Scientist: The target is a bacterial tRNA/rRNA methyltransferase/putative endonuclease.

Target sequence: MPFWTYMLHCADRSFYTGHTDDLQTRIAQHEAGATPGYTENRRPLKLVWSQQFGTRMEALEAERQIKGWSRAKKLALIREDWKLISMLARSNKEK

Starting minibinder: QLERSAARFALALFSPEPPGRGVRPEDAISRMTPEQARAFLELAGERWERAGGRESASEIARRVLREDPRYREFYLANQ

Predicted structure:
Amino acid sequence: MPFWTYMLHCADRSFYTGHTDDLQTRIAQHEAGATPGYTENRRPLKLVWSQQFGTRMEALEAERQIKGWSRAKKLALIREDWKLISMLARSNKEK
Amino acid sequence: QLERSAARFALALFSPEPPGRGVRPEDAISRMTPEQARAFLELAGERWERAGGRESASEIARRVLREDPRYREFYLANQ
């Protein structure tokens, strides 16, 4: 059973990171305002990145890691620019 | 775009951790082309998964850089 980590771009230009076992349904819930919390008042939303994993724990760990990333690294992740992510990681090594 | 093992590896590798010794994987990867970086992460990710937790992402990355002829130039340039 696949699990997903995903990132949404919110109307206030912030990013939301989450995980789910049903990406399509989860995104639809966010857009409908059926998810109380961060995204409810920051619609419209846009799915800007996702990644499939084999276990829920892998997807949870990916979510935790990305939440800790700088905005610059998140923007680079959207483009899947791993060279830029590595350059940014050099300057933020202790973060 | 990345295979699952490579994505998992990359996210672990680029998350904050204490400073390591030797060549920093971030420095080496920053010198690669985008195609080289993707290929490196795919290779290292597969090896990390097969290691089954015996080695950290950083340890695997450093070993591939040191030992694989395709990537050794990035290791030597950071010596």
């Amino acid at each position: 059973m696949p699990f997903w980590t995903y990132m949404l771009h919110c109307a206030d230009r912030s990013f939301y990171t989450g995980h789910t076992d049903d990406l399509q349904t989860r995104i639809a819930q966010h857009e409908a305002g059926a998810t109380p919390g961060y995204t409810e008042n920051r619609r419209p939303l846009k799915l800007v990145w996702s990644q499939q994993f084999g276990t829920r724990m892998e997807a949870l760990e990916a979510e935790r890691q990305i939440k800790g990333w700088s905005r610059a690294k998140k923007l680079a992740l959207i483009r899947e620019d791993w060279k830029l992510i590595s350059m940014l990681a050099r300057s933020n090594k202790e973060k | 775009q990345l295979e699952r093992s490579a994505a998992r590896f990359a996210l672990a590798l680029f998350s904050p951790e204490p400073p390591g010794r030797g060549v920093r994987p971030e420095d080496a990867i920053s010198r690669m082309t985008p195609e080289q970086a993707r290929a490196f992460l795919e290779l290292a990710g597969e090896r990390w998964e097969r290691a089954g937790g015996r080695e950290s992402a950083s340890e695997i990355a450093r070993r591939v850089l040191r030992e694989d002829p395709r990537y050794r130039e990035f290791y030597l340039a950071n010596q």

Every structure and binding outcome discussed here is computed, not measured.

In the first step, does the binder edit p.Ser15Thr reduce predicted affinity?

Colleague: Yes, it reduces it sharply. Binder Ser15 sits in a loop against target Gln65, and with threonine no reliable binding mode emerges. The extra methyl may be hard to accommodate.

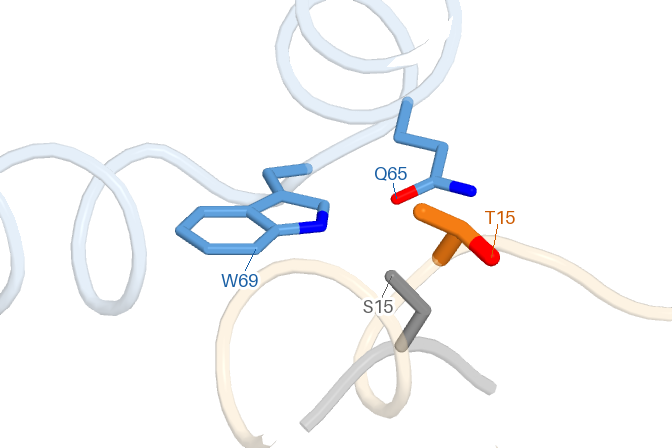
The p.Ser15Thr edit, old side chain gray and new orange, with target Gln65 and Trp69 in blue. The close-ups each come from a single predicted structure, whose polar contacts are dashed; the text counts only contacts that most of the models share.

Scientist: Judge the p.Ser15Asp variant: does predicted binding drop?

Colleague: Yes, it drops, so the starting design remains the running best. Where serine meets target Gln65, aspartate leaves the binder's placement uncertain. Both replacements are larger than serine, which may matter here.

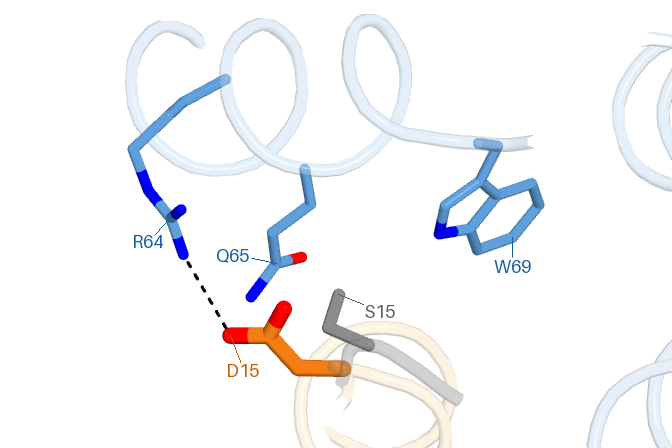
The p.Ser15Asp edit with target Arg64, Gln65 and Trp69.

Scientist: Evaluate p.Arg31Gln: better binder, worse binder, or equivalent?

Colleague: A far better predicted binder, and the new running best. In binder helix 2, Arg31 has no steady partner, and glutamine only grazes target Lys83. Elsewhere, binder Arg4 gains contact with target Gly54, and binder Ala7 and Leu11 with target Phe53, while binder Ser15 loses its packing against target Gln65. The benefit may be indirect, through the seating of helix 1.

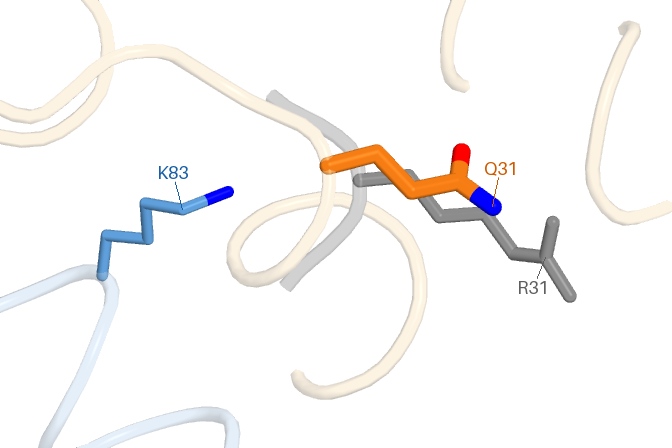
The p.Arg31Gln edit with target Lys83.

Scientist: Does p.Glu26Leu reduce the modelled affinity?

Colleague: Yes, greatly. Glu26 in binder helix 2 lies against target Arg90 and has a backbone hydrogen bond to target Ser86. The leucine variant cannot be placed with confidence. An acid probably suits the arginine's surroundings better than a hydrocarbon does.

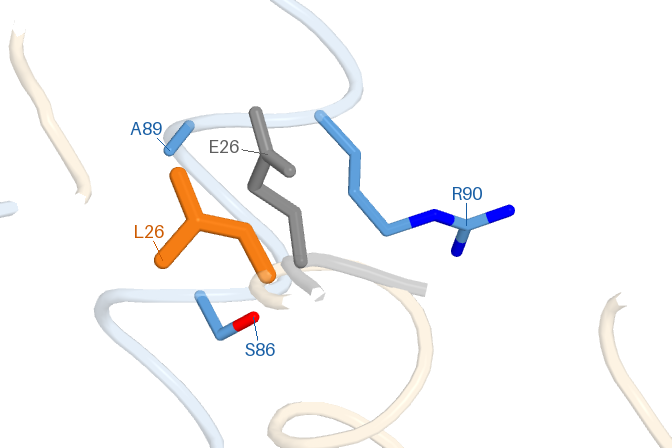
The p.Glu26Leu variant overlaid on the earlier pose, with target Ser86, Ala89 and Arg90.

Scientist: Judge p.Leu2Glu: does computed binding drop?

Colleague: Yes, steeply. Leu2, in the binder's opening loop, rests on target Trp82 and has a backbone hydrogen bond to target Gln51. Glutamate keeps no steady contact, plausibly because a charge is a poor partner for that ring. Binder Gln1 and Arg4 also lose contacts, and gains at binder Arg8 and Leu11 do not compensate.

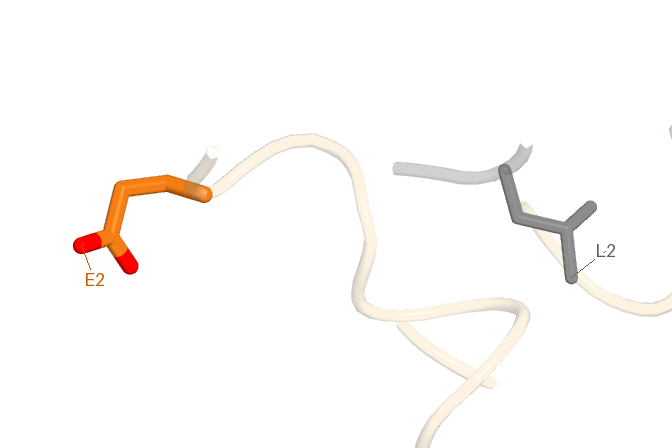
The p.Leu2Glu edit, with the old binder overlaid on the new pose.

Scientist: Evaluate p.Phe14Arg: better, worse, or equivalent?

Colleague: A far worse binder, by prediction. Phe14 in binder helix 1 nestles against target Trp82, Ile85 and Ser86, whereas arginine yields no dependable complex. This largely nonpolar patch likely disfavors a long, charged side chain.

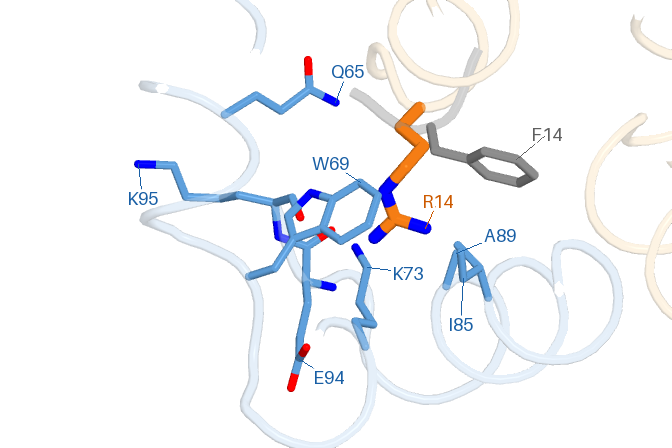
The p.Phe14Arg variant overlaid on the earlier pose, with target residues including Trp69, Lys73 and Ile85.

Scientist: Does p.Ser30Ala reduce the expected affinity?

Colleague: No, it leaves it about as is, and the running best keeps serine. Either residue in binder helix 2 touches target Met87 and makes a backbone hydrogen bond to target Lys83, so the hydroxyl appears dispensable.

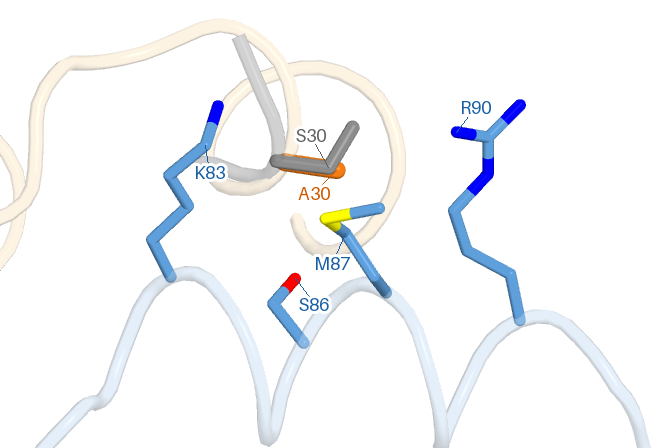
The p.Ser30Ala edit with target Lys83, Ser86, Met87 and Arg90.

Scientist: Judge the p.Ile29Met variant: does predicted binding drop?

Colleague: Yes, by a lot. Ile29 in binder helix 2 leans on target Ser86, and with methionine the docking becomes uncertain. Both are hydrophobic, so isoleucine's compact, branched shape may be what counts.

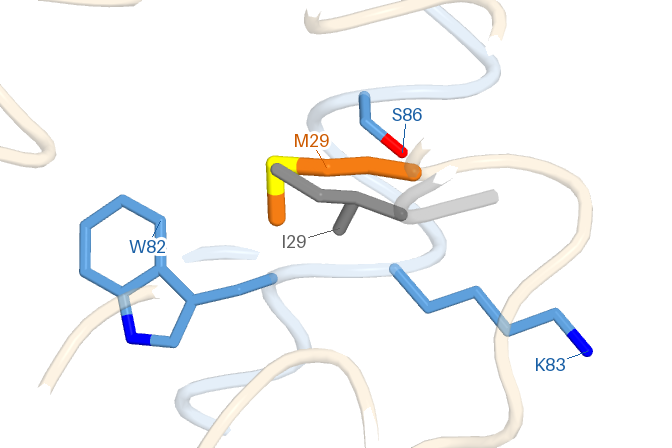
The p.Ile29Met edit with target Trp82, Lys83 and Ser86.

Scientist: Is p.Arg8Asn better, worse, or equivalent?

Colleague: Much worse in predicted binding. Arg8 in binder helix 1 lies against target Phe53 and forms a salt bridge with target Glu58. Asparagine gives no trustworthy pose, presumably because it lacks both the reach and the charge.

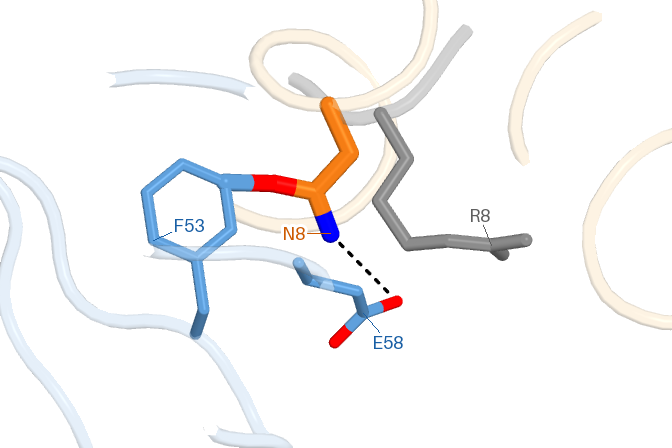
The p.Arg8Asn edit with target Phe53 and Glu58.

Scientist: Does p.Leu2Ile reduce the computed affinity?

Colleague: Yes, it reduces it, though less than glutamate does. Isoleucine also loses the contacts with target Trp82 and Gln51, with the same shifts elsewhere. This suggests that the position needs leucine's shape as well as its nonpolar character.

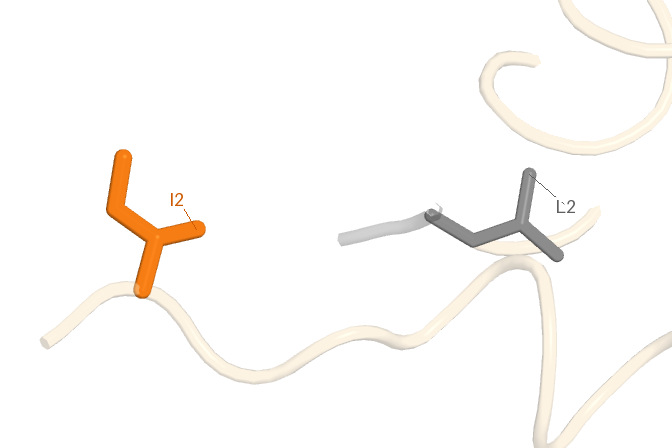
The p.Leu2Ile edit, with the old binder overlaid on the new pose.

Scientist: Judge p.Leu11Pro: does modelled binding drop?

Colleague: Yes, it plunges. Leu11 in binder helix 1 fits among target Phe53, Ala62, Gln65, Ile66 and Trp69, with a backbone hydrogen bond to that glutamine. With proline, no convincing arrangement appears. Lacking an amide hydrogen, it probably distorts the helix as well as giving up that packing.

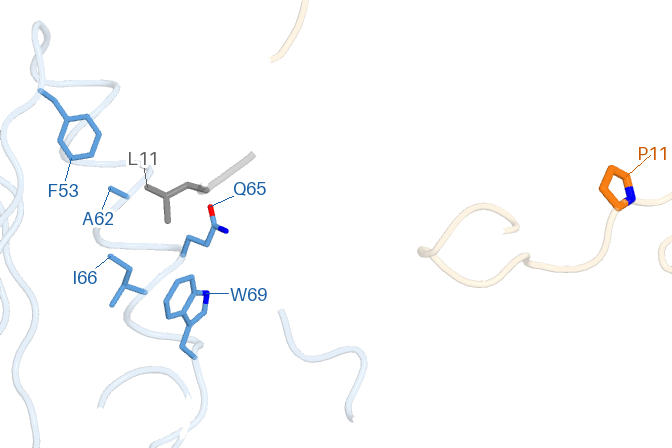
The p.Leu11Pro variant overlaid on the earlier pose, with target Phe53, Ala62, Gln65, Ile66 and Trp69.

Scientist: Evaluate p.Ala7Met: better binder, worse binder, or equivalent?

Colleague: A better predicted binder, so the edit joins p.Arg31Gln in the running best. Ala7 in binder helix 1 touches target Gln51 and Phe53. Methionine keeps both and reaches target Trp49 and Trp82, its flexible chain apparently filling space between the aromatic rings. Among other shifts, binder Phe14 gains a backbone hydrogen bond to target Lys73, while binder Leu2 loses its own to target Gln51.

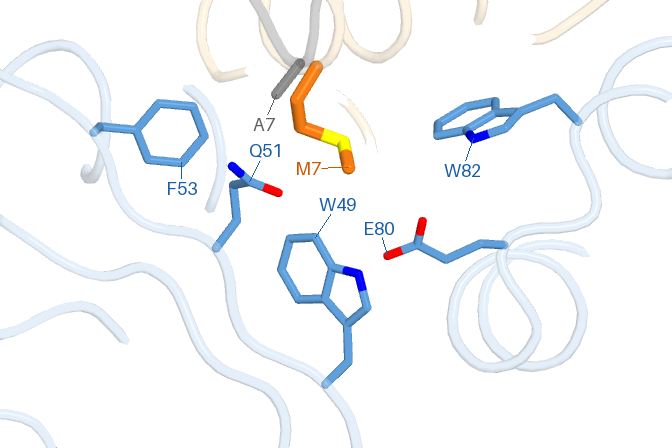
The p.Ala7Met edit with target Trp49, Gln51, Phe53, Glu80 and Trp82.

Scientist: On this running best, does p.Ser15Asp reduce predicted affinity?

Colleague: Yes, and severely in this step. Binder Ser15 only brushes target Gln65, Trp69 and Lys95. Aspartate brings a negative charge near target Glu61, and binder Phe14 loses its bond to target Lys73. Repulsion may contribute, but neutral threonine's earlier result suggests that size or loop shape matters too.

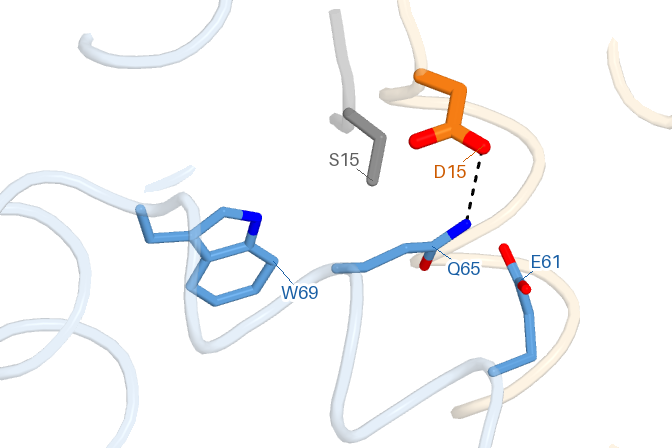
The p.Ser15Asp edit with target Glu61, Gln65 and Trp69.

Scientist: Judge the p.Glu3Leu variant: does expected binding drop?

Colleague: Yes, it drops. Either residue in the binder's opening loop makes only glancing contact with target Gln51, so the contacts do not explain the loss.

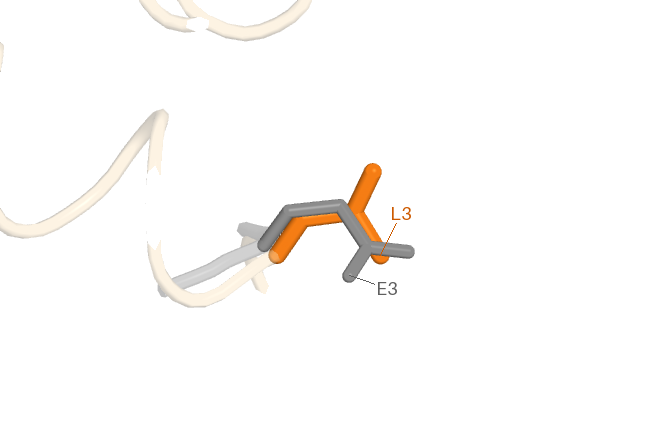
The p.Glu3Leu edit in close-up.

Scientist: Evaluate p.Ala12Asn: better, worse, or equivalent?

Colleague: A worse binder, as modelled. Both residues in binder helix 1 scarcely reach target Gln65, and a new contact between binder Gln1 and target Gln51 offers no explanation. Asparagine's lower tendency to form helices is one possible cause.

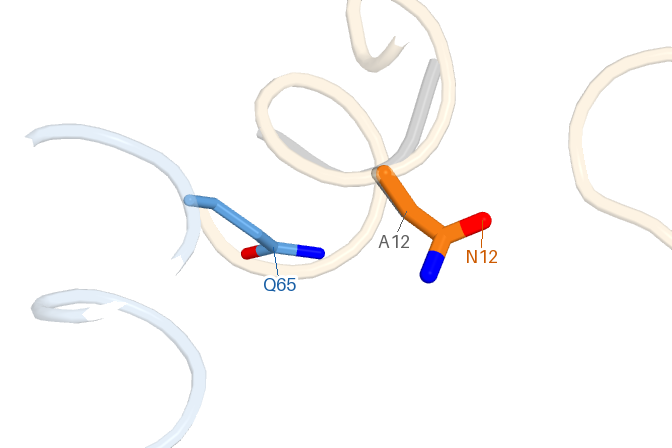
The p.Ala12Asn edit with target Gln65.

Scientist: Does p.Leu2Tyr reduce the predicted affinity?

Colleague: Yes, heavily. Tyrosine gives up leucine's contact with target Trp82 and finds no lasting replacement. Binder Gln1 loses contacts with target Ser50, Gln51 and Glu80, although binder Met7 and Leu11 gain others. With acidic, beta-branched and aromatic replacements all faring worse, leucine's fit seems quite specific.

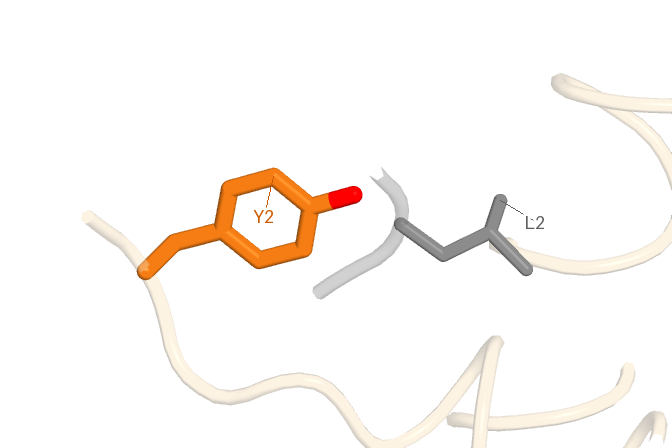
The p.Leu2Tyr edit, with the old binder overlaid on the new pose.

Scientist: Judge p.Phe14Asn: does computed binding drop?

Colleague: Yes, it drops. Asparagine touches target Trp69 and hydrogen-bonds to target Lys73, but forfeits the ring's packing against target Trp82, Ile85, Ser86 and Ala89. Binder Gln1 and Ser30 lose contacts too. As with arginine, a polar group seems a poor substitute for a broad nonpolar surface.

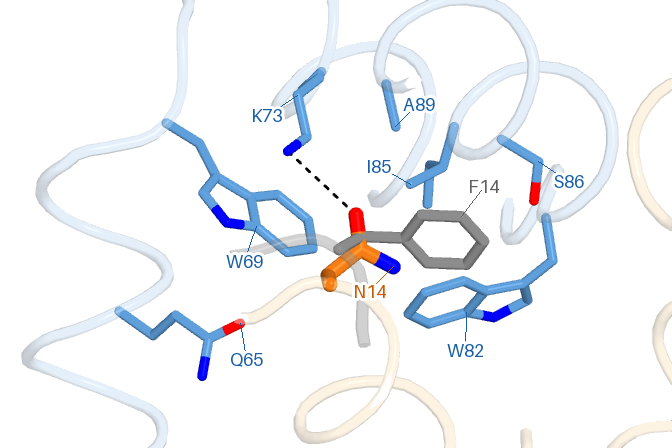
The p.Phe14Asn edit with target residues including Trp69, Lys73, Trp82 and Ile85.

Scientist: Evaluate p.Pro34Asn: better binder, worse binder, or equivalent?

Colleague: Better in predicted binding, and it enters the running best. Pro34 in binder helix 3 hardly meets target Lys83. Asparagine hydrogen-bonds to the backbone of target Glu80, Trp82 and Lys83 and rests against target Asp81. Its amide can both donate and accept hydrogen bonds, which probably outweighs the lost contact between binder Phe14 and target Ala89.

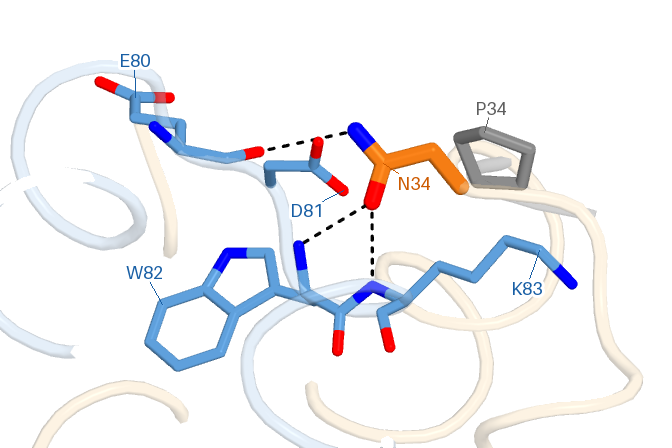
The p.Pro34Asn edit with target Glu80, Asp81, Trp82 and Lys83.

Scientist: Does p.Gln1Lys reduce the modelled affinity?

Colleague: No, it leaves it about the same, and glutamine stays. At the binder's tip, lysine keeps the hydrogen bond to the backbone of target Ser50 but loses glutamine's contacts with target Gln51 and Glu80, so those seem nonessential. Binder Asn34 meanwhile trades its bond to target Glu80 for one to target Asp81.

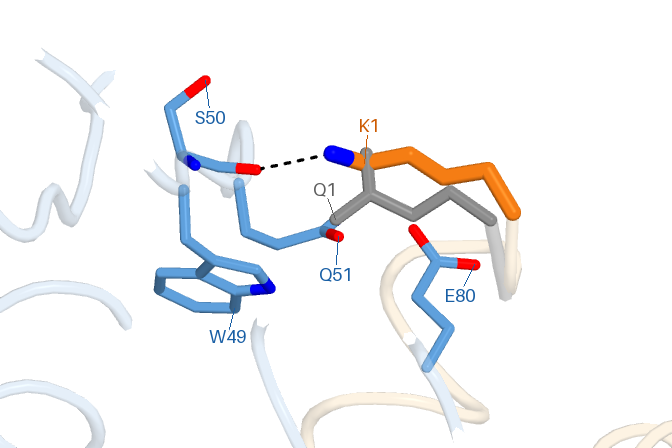
The p.Gln1Lys edit with target Trp49, Ser50, Gln51 and Glu80.

Scientist: Which design ranks best overall?

Colleague: The p.Arg31Gln + p.Ala7Met + p.Pro34Asn variant. It is predicted to bind far better than the start, with a confidently modelled interface.

Its sequence: QLERSAMRFALALFSPEPPGRGVRPEDAISQMTNEQARAFLELAGERWERAGGRESASEIARRVLREDPRYREFYLANQ

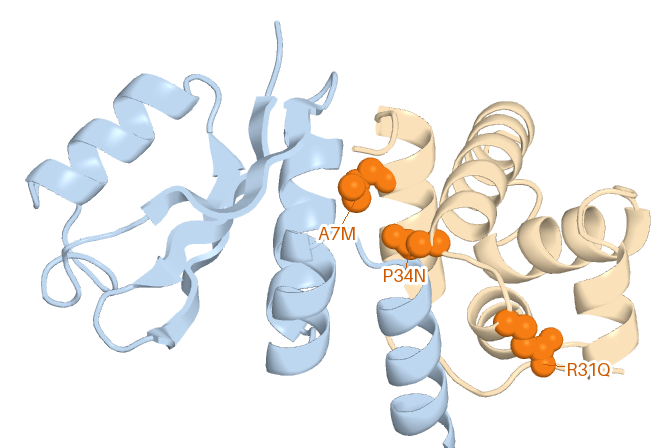
The final complex, target pale blue and binder pale orange, with side chains that differ from the start as orange spheres.

Scientist: What does this target want from a binder?

Colleague: The predictions favor well-fitted nonpolar side chains against its aromatic residues. Binder Leu2 covers target Trp82, and binder Met7 spans target Trp49 and Trp82. Binder Leu11 meets target Ala62, Ile66 and Trp69, while binder Phe14 lies against target Trp69, Trp82 and Ile85.

Around that core, they favor complementary charges, with binder Arg8 at target Glu58 and binder Glu26 and Asp27 at target Lys93 and Arg90. They also favor branched binder Ile29 against target Ser86, and the amide of binder Asn34 bonding to the target's backbone. Glutamine is much preferred to arginine at binder position 31 despite little direct contact, while positions 1 and 30 tolerate lysine and alanine respectively.

On the binder, the predictions argue against polar replacements for Phe14, proline at 11, threonine or aspartate at 15, and removing the charge at 8 or 26. Leucine at 3 and asparagine at 12 are disfavored despite minimal contact, as are even conservative replacements for Leu2 and Ile29.